The target was a bacterial dipeptidyl-peptidase SH3 domain-containing protein from Sphingomonadales.

Target sequence (possibly a single domain): MTGPMKIADPAHTPVRGDLAHIRLAGRYFVPHYAVPALHRVGPGGAQLLSSGRSDAETLAELAEGSLFEVLDIAGGTAWGQAGGEDGPVGYVPLEQLRPEA

Starting minibinder sequence: HRHYGIRIWLYLLEETEYSRRYLVRFRYIDRKGRRKRGQPFAIRAPAPSLSERELRDILYRYIEEWIEEND

Computed backbone of the complex, before any changes:
């Protein structure tokens, strides 16, 4: 169930229903804006997943040490954007990430 | 770096294990020297990853960029 808002290029635009990356303020209107917390992918790398559910698909492989902007955390799973402003959006188990700061 | 005389007020609305929600109010001085109140907005910040000081630094930068693009 999505809101009435149209999302250009959802795979690379960090907007999810009620939440959007704060850099998108003024472009997407949502109840809350997420302030990104920088993380790095931990030892062994990580898989960027389509959801936090057990039936999630792997969208991309993320190399150890690569940047991941965490925008939301629920149930031990982070939602965010990998690799910068044009990178893919998705889910990563929080245990596979290390806070940068 | 605080261009536009930005002042920020944070009002904690909710805190959970993984996040804090705030109402953000802000004021600034636009490019024509006029005092302005920004539209208040709500944020979620991942806890405990960001201190209040880090949060304020991030907000100053995004608000500055918003002013440059929209004012």
């Amino acid at each position: 169930m999505t809101g009435p808002m149209k999302i250009a290029d959802p795979a690379h635009t960090p907007v999810r229903g009620d939440l959007a990356h704060i850099r998108l303020a003024g472009r997407y209107f949502v109840p809350h804006y997420a302030v990104p917390a920088l993380h790095r992918v931990g030892p062994g790398g990580a898989q960027l997943l389509s959801s936090g559910r057990s039936d999630a698909e792997t969208l991309a492989e993320l190399a150890e040490g690569s940047l991941f902007e965490v925008l939301d955390i629920a149930g031990g799973t982070a939602w965010g954007q990998a690799g910068g402003e044009d990178g893919p959006v998705g889910y990563v188990p929080l245990e596979q990430l290390r806070p940068e700061a | 770096h605080r261009h536009y005389g930005i002042r920020i007020w944070l009002y904690l609305l909710e805190e959970t294990e993984y996040s804090r929600r705030y109402l953000v109010r802000f004021r600034y001085i636009d490019r024509k020297g006029r005092r302005k109140r920004g539209q208040p907005f709500a944020i979620r910040a991942p806890a405990p990853s960001l201190s209040e000081r880090e949060l304020r630094d991030i907000l100053y930068r995004y608000i500055e960029e918003w002013i440059e693009e929209n004012d």

All structures and binding effects described here were computed, and none was measured.

## Round 1: R44->M and P46->K

The variant carrying R44->M and P46->K was expected to bind the target more weakly than its parent, the starting design. On binder strand 4, R44 had formed a salt bridge with target D72, and P46 had rested against target V70 and L71. The variant could not be placed reliably, but removing the bridge and bringing a charge to a nonpolar patch were both plausible costs. The parent was kept.

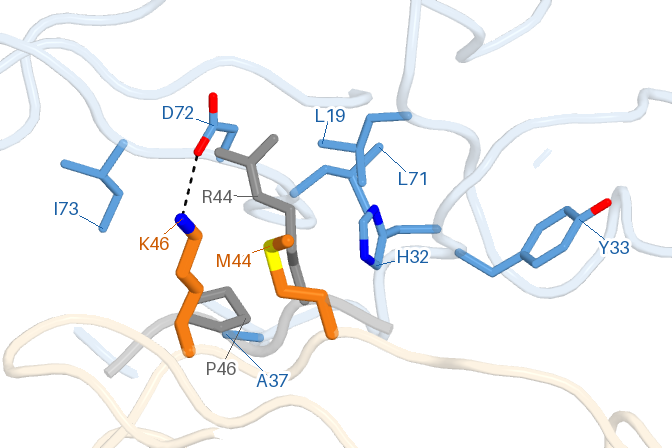
R44->M and P46->K near target L19, L71 and D72, with old side chains gray, new ones orange and target residues blue. Each close-up shows one of several predicted models, with close polar atoms joined by dashes; the text goes by what most predictions agree on, which may be fewer bonds.

## Round 2: R44->K and L50->H

In the model, R44->K with L50->H made the binder far stickier toward the target. K44 preserved the salt bridge to target D72, the contact with L19 and the backbone hydrogen bonds to Y33 and V35, without arginine's close approach to the like-charged target R16. In a binder loop, L50 had only grazed the surface, whereas H50 hydrogen-bonded to the backbone of target P36 and lay against A37. Reduced repulsion and the added bond may both have helped. This variant became the parent.

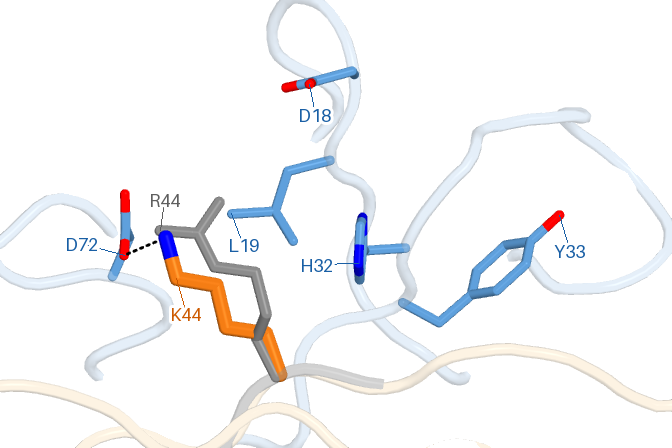
R44->K beside target L19, Y33 and D72.

## Round 3: Y18->I and A42->T

With Y18->I and A42->T, the binder's predicted hold on the target was far looser. Loop residue Y18 had leaned on target I73, which I18 scarcely reached. On strand 4, T42 retained alanine's contacts with target H32 and Y33, but binder R21 lost its hydrogen bond to target H32, and binder K44 and P46 lost some packing. Either replacement could have been responsible, and neither was kept.

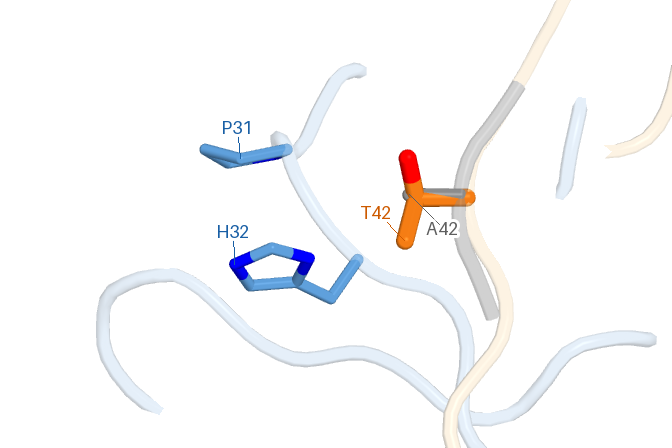
A42->T beside target P31 and H32.

## Round 4: Y18->I and I43->M

Introducing Y18->I and I43->M greatly lowered the predicted affinity. In the parent, Y18 had contacted target I73, and I43 on strand 4 had covered target V35. No dependable model of the new complex emerged, so its contacts could not explain the loss. The recurrence of Y18->I cast suspicion on that replacement without isolating it. The parent stood.

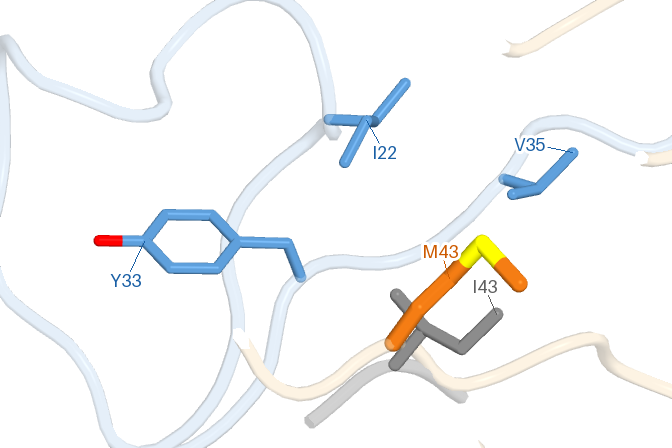
I43->M among target I22, Y33 and V35.

## Round 5: A42->R and S49->T

The A42->R, S49->T variant was expected to bind more tightly than the parent. R42 maintained alanine's packing against target H32 and backbone pairing with Y33, and added a hydrogen bond to the backbone of target P31. In the binder loop, T49 settled against target A37, which serine had only brushed. Arginine's reach and threonine's extra methyl group offered plausible explanations, and both replacements were carried forward.

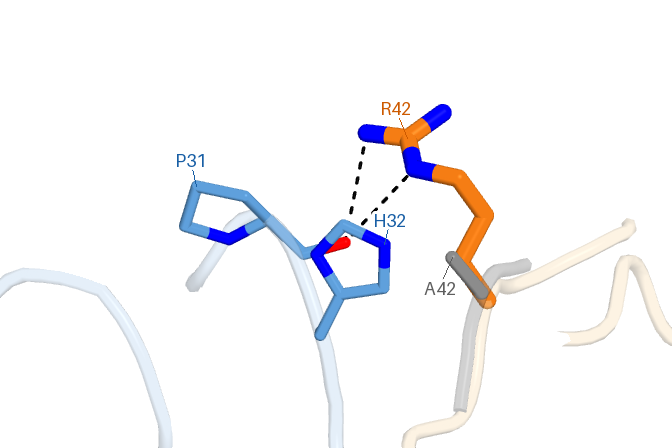
A42->R next to target P31 and H32.

## Round 6: R42->Y and Y62->D

As modelled, R42->Y with Y62->D left the binder much less sticky. Y42 stayed against target H32 but lacked the hydrogen bond to P31. On the binder helix, Y62 had spanned target H21, I22 and R23, whereas D62 reached only I22. Exchanging a broad ring for a short, charged side chain probably sacrificed useful packing. Both replacements were discarded.

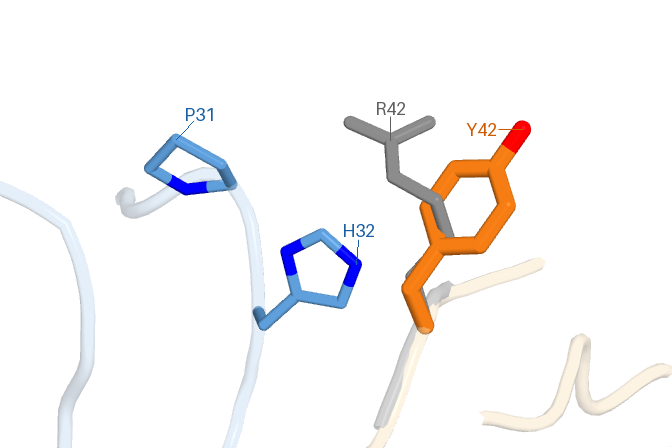
R42->Y next to target P31 and H32.

## Round 7: K44->N and A47->Q

The replacements were K44->N and A47->Q, and the computed effect was a looser hold. N44 still paired with the target backbone, but its short, neutral side chain lost the salt bridge to target D72 and the contact with L19. Binder R21 also lost its hydrogen bond to target H32. Loop position 47 hardly met target I73 before or after, making position 44 the likelier cause. The parent was retained.

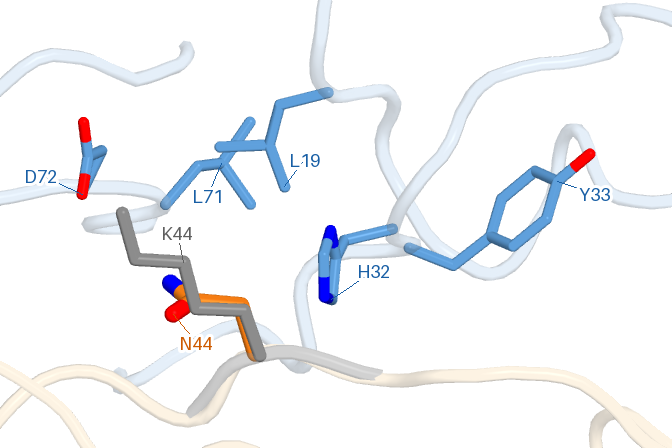
K44->N near target L19, Y33 and D72.

## Round 8: K44->E and A45->I

Introducing K44->E and A45->I sharply reduced the predicted affinity. The binder shifted, neither of these strand 4 positions kept a stable target contact, and binder R21 and R42 lost their hydrogen bonds to target H32 and P31, respectively. Repulsion between glutamate and target D72 was a reasonable inference, although added bulk at position 45, formerly just touching target V35, may have contributed. Neither replacement was kept.

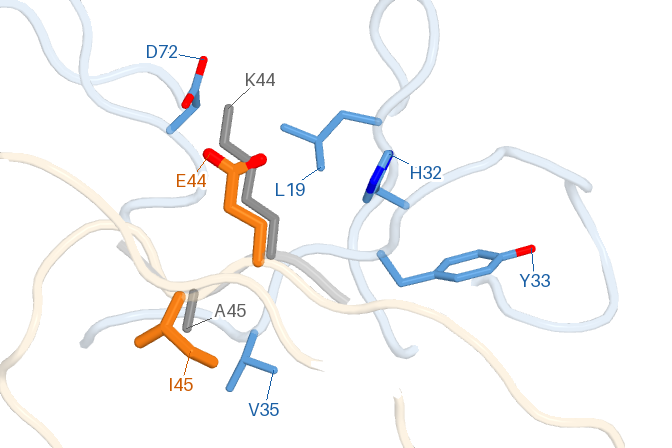
K44->E and A45->I with target L19, V35 and D72.

## Round 9: I43->V and P46->L

The I43->V, P46->L variant was expected to bind about as tightly as the parent. V43 kept the contact with target V35 and added Y33. L46 remained on target V70 and I73 while exchanging L71 for A37. Both positions stayed nonpolar, which may explain the similar result, though opposing effects could also have cancelled. The parent was unchanged.

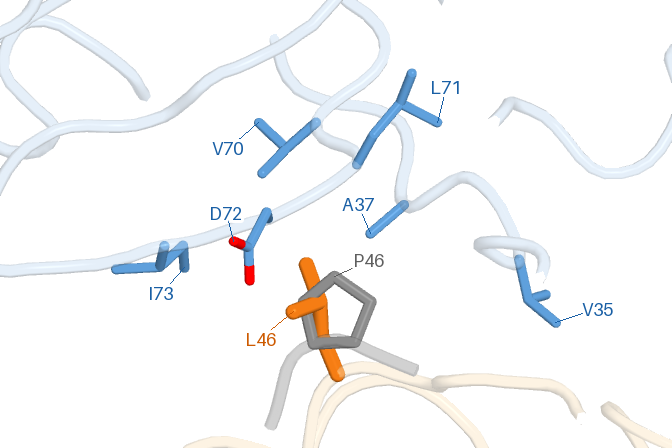
P46->L among target A37, V70, L71 and I73.

## Round 10: R21->Q and E69->L

In the prediction, R21->Q with E69->L rendered the binder less sticky. On strand 2, Q21 reproduced arginine's hydrogen bond and packing with target H32. On the helix, L69 lost the marginal contact that glutamate had made with target R27, and elsewhere binder R42 lost its bond to target P31. Weaker charge attraction to target R27 was one possible cause. The variant was set aside.

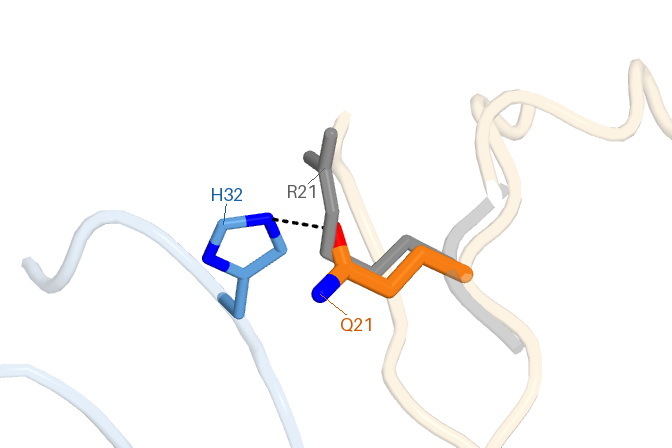
R21->Q beside target H32.

## Round 11: Y18->D and I43->V

After Y18->D and I43->V, the modelled hold was much looser. The binder adopted a different placement, without the faint contact from position 18 to target I73 or the packing from position 43 to target V35. Because I43->V had been tolerated alongside P46->L, losing the tyrosine was the stronger suspect, although its light contact did not explain so large an effect. The parent was kept.

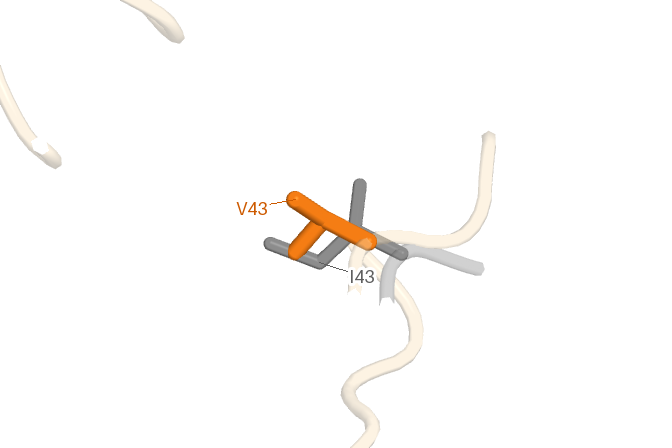
I43->V with the old binder laid onto the new placement and no target residue close enough to draw.

## Round 12: P46->L and Y60->R

Introducing P46->L and Y60->R raised the predicted affinity. Where proline had contacted target V70, L71 and I73, leucine lay against A37, V70, D72 and I73, plausibly suiting this largely nonpolar patch. Position 60 on the binder helix had no lasting target contact in either form. Since P46->L had brought no net gain with I43->V, the improvement could not be assigned to leucine alone. The variant became the parent.

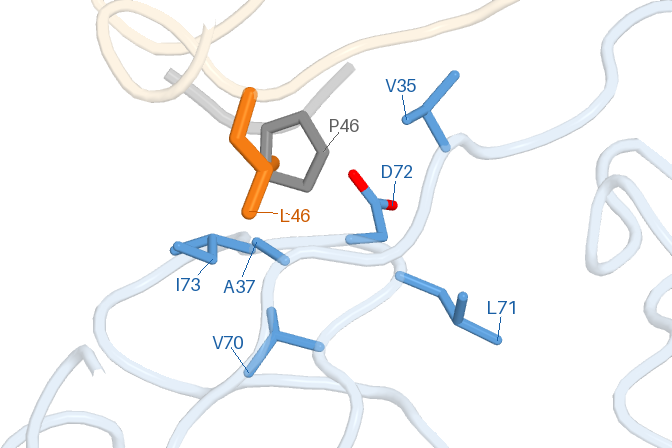
P46->L among target A37, V70, D72 and I73.

## Round 13: L13->E and I67->L

The L13->E, I67->L variant was expected to bind more tightly than the parent. Neither position 13 on strand 1 nor position 67 on the helix consistently touched the target, before or after. Binder R42 lost its bond to target P31, and binder L46 its contact with target A37. The contacts therefore did not explain the gain, which may have arisen within the binder's own fold. Both replacements were carried forward.

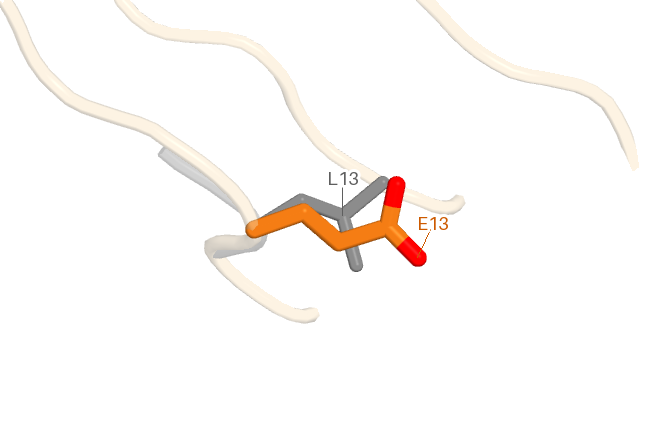
L13->E, with no target residue close enough to draw.

## Round 14: R42->L and E69->D

In the model, R42->L with E69->D made the binder less sticky. L42 preserved the contacts with target H32 and Y33. However, E69 had formed a salt bridge with target R27 in this parent, and D69 made no stable contact. Aspartate, one methylene shorter, probably could not span the gap despite having the same charge. The parent stood.

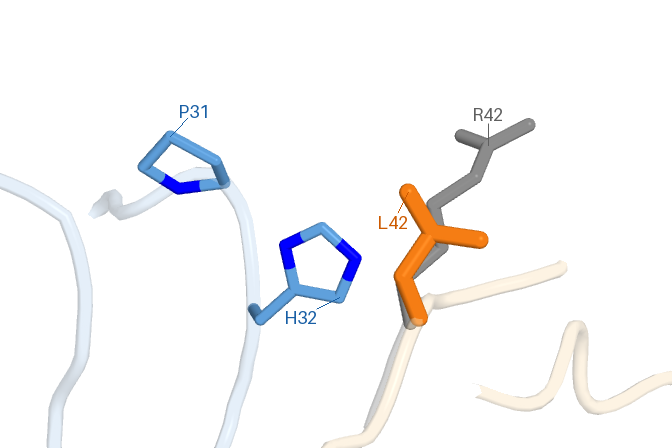
R42->L beside target P31 and H32.

## Round 15: R42->E and E69->R

The replacements R42->E and E69->R reversed two charges, and the predicted hold became looser. E42 kept arginine's contacts and added a hydrogen bond to target H32. R69 bonded to the backbone of target A25 in place of the salt bridge with target R27. The new bonds apparently did not offset the altered charge pairing, and neither replacement was kept.

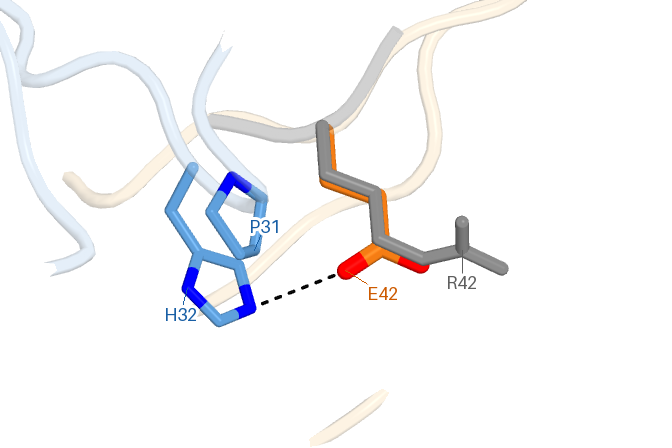
R42->E beside target P31 and H32.

## Round 16: A45->L and W66->V

Introducing A45->L and W66->V lowered the computed affinity. L45 met target V35 more fully than alanine had, but binder I58 lost its contact there. On the helix, W66 had covered target I22 and A25, whereas V66 only skimmed A25. Loss of the large indole surface may have outweighed any benefit on the strand. The parent was retained.

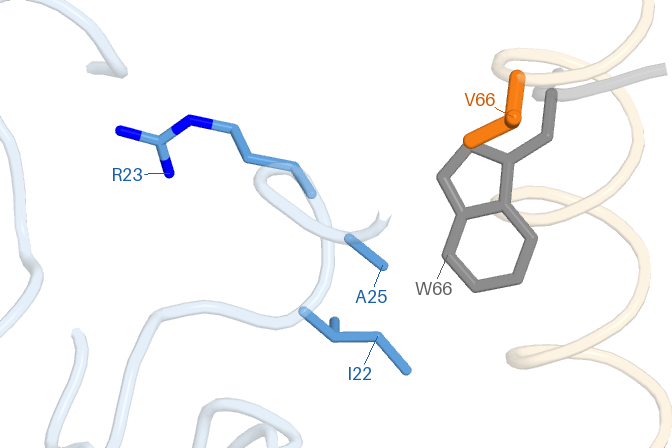
W66->V near target I22, R23 and A25.

## Round 17: L46->Y and Y62->V

The L46->Y, Y62->V variant was expected to bind far more weakly than the parent. Y46 stayed on target I73 but traded V70 and D72 for A37 and H39. V62 kept target I22 and lost H21 and R23, as aspartate had in round 6. The repeated pattern suggested a need for the ring at position 62, although neither round isolated it. The variant was discarded.

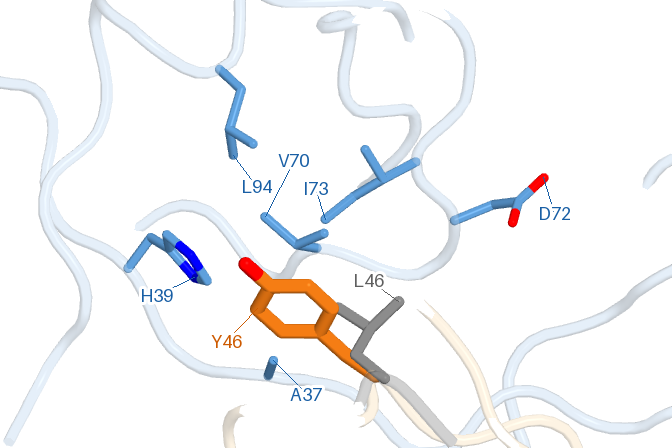
L46->Y among target A37, H39, V70 and I73.

## Round 18: R21->N and R42->I

As predicted, the binder carrying R21->N and R42->I was less sticky in the model. N21 hardly reached target H32, giving up arginine's hydrogen bond and packing, probably because it was too short. I42 maintained the contacts with target H32 and Y33, while binder L46 slipped off target D72. Neither replacement was adopted.

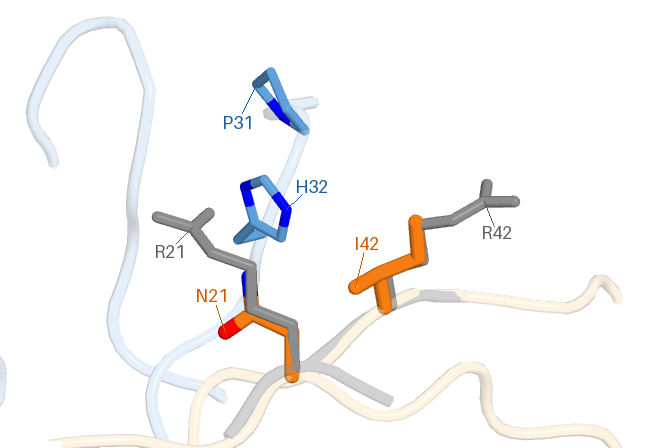
R42->I and R21->N near target P31 and H32.

## The final design and what the predictions favor

The best design came from round 13 and was predicted to bind far more tightly than the starting design. It carried L13->E, A42->R, R44->K, P46->L, S49->T, L50->H, Y60->R and I67->L, and its interface was modelled with confidence.

Final sequence: HRHYGIRIWLYLEEETEYSRRYLVRFRYIDRKGRRKRGQPFRIKALAPTHSERELRDILRRYIEEWLEEND

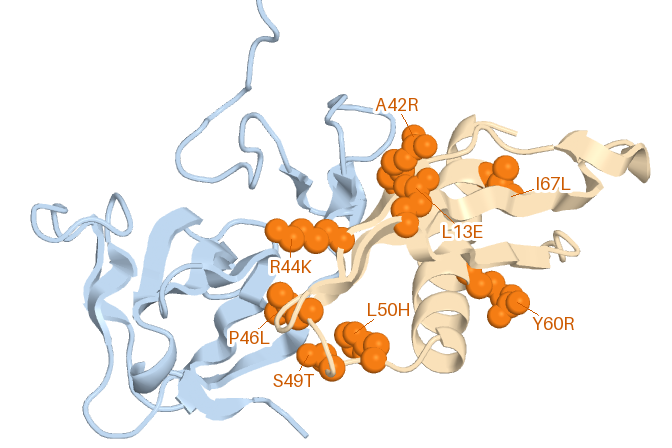
The whole final complex, with the target pale blue, the binder pale orange and side chains that differ from the start as orange spheres.

Because replacements came in pairs, preferences at single positions remain inferences. The predictions favor a binder strand whose positions 42 and 44 pair with the backbone of target Y33 and V35, with lysine at 44 bridging to target D72. They favor nonpolar side chains at 43, 55 and 58 around target V35, and leucine at 46 against target V70 and I73. Arginines at 21 and 42 suit target H32, and threonine at 49 and histidine at 50 suit the region around target A37. On the binder helix, the models favor large aromatics at 62 and 66 around target I22, which binder F41 and L59 also contact, and glutamate at 69 facing target R27.

The predictions argue against neutral or acidic residues at binder position 44, small side chains at 62 or 66, and shortening R21 or E69. Removing or reversing the charge at 69 was also disfavored, as was replacing Y18, despite its modest contact with the target.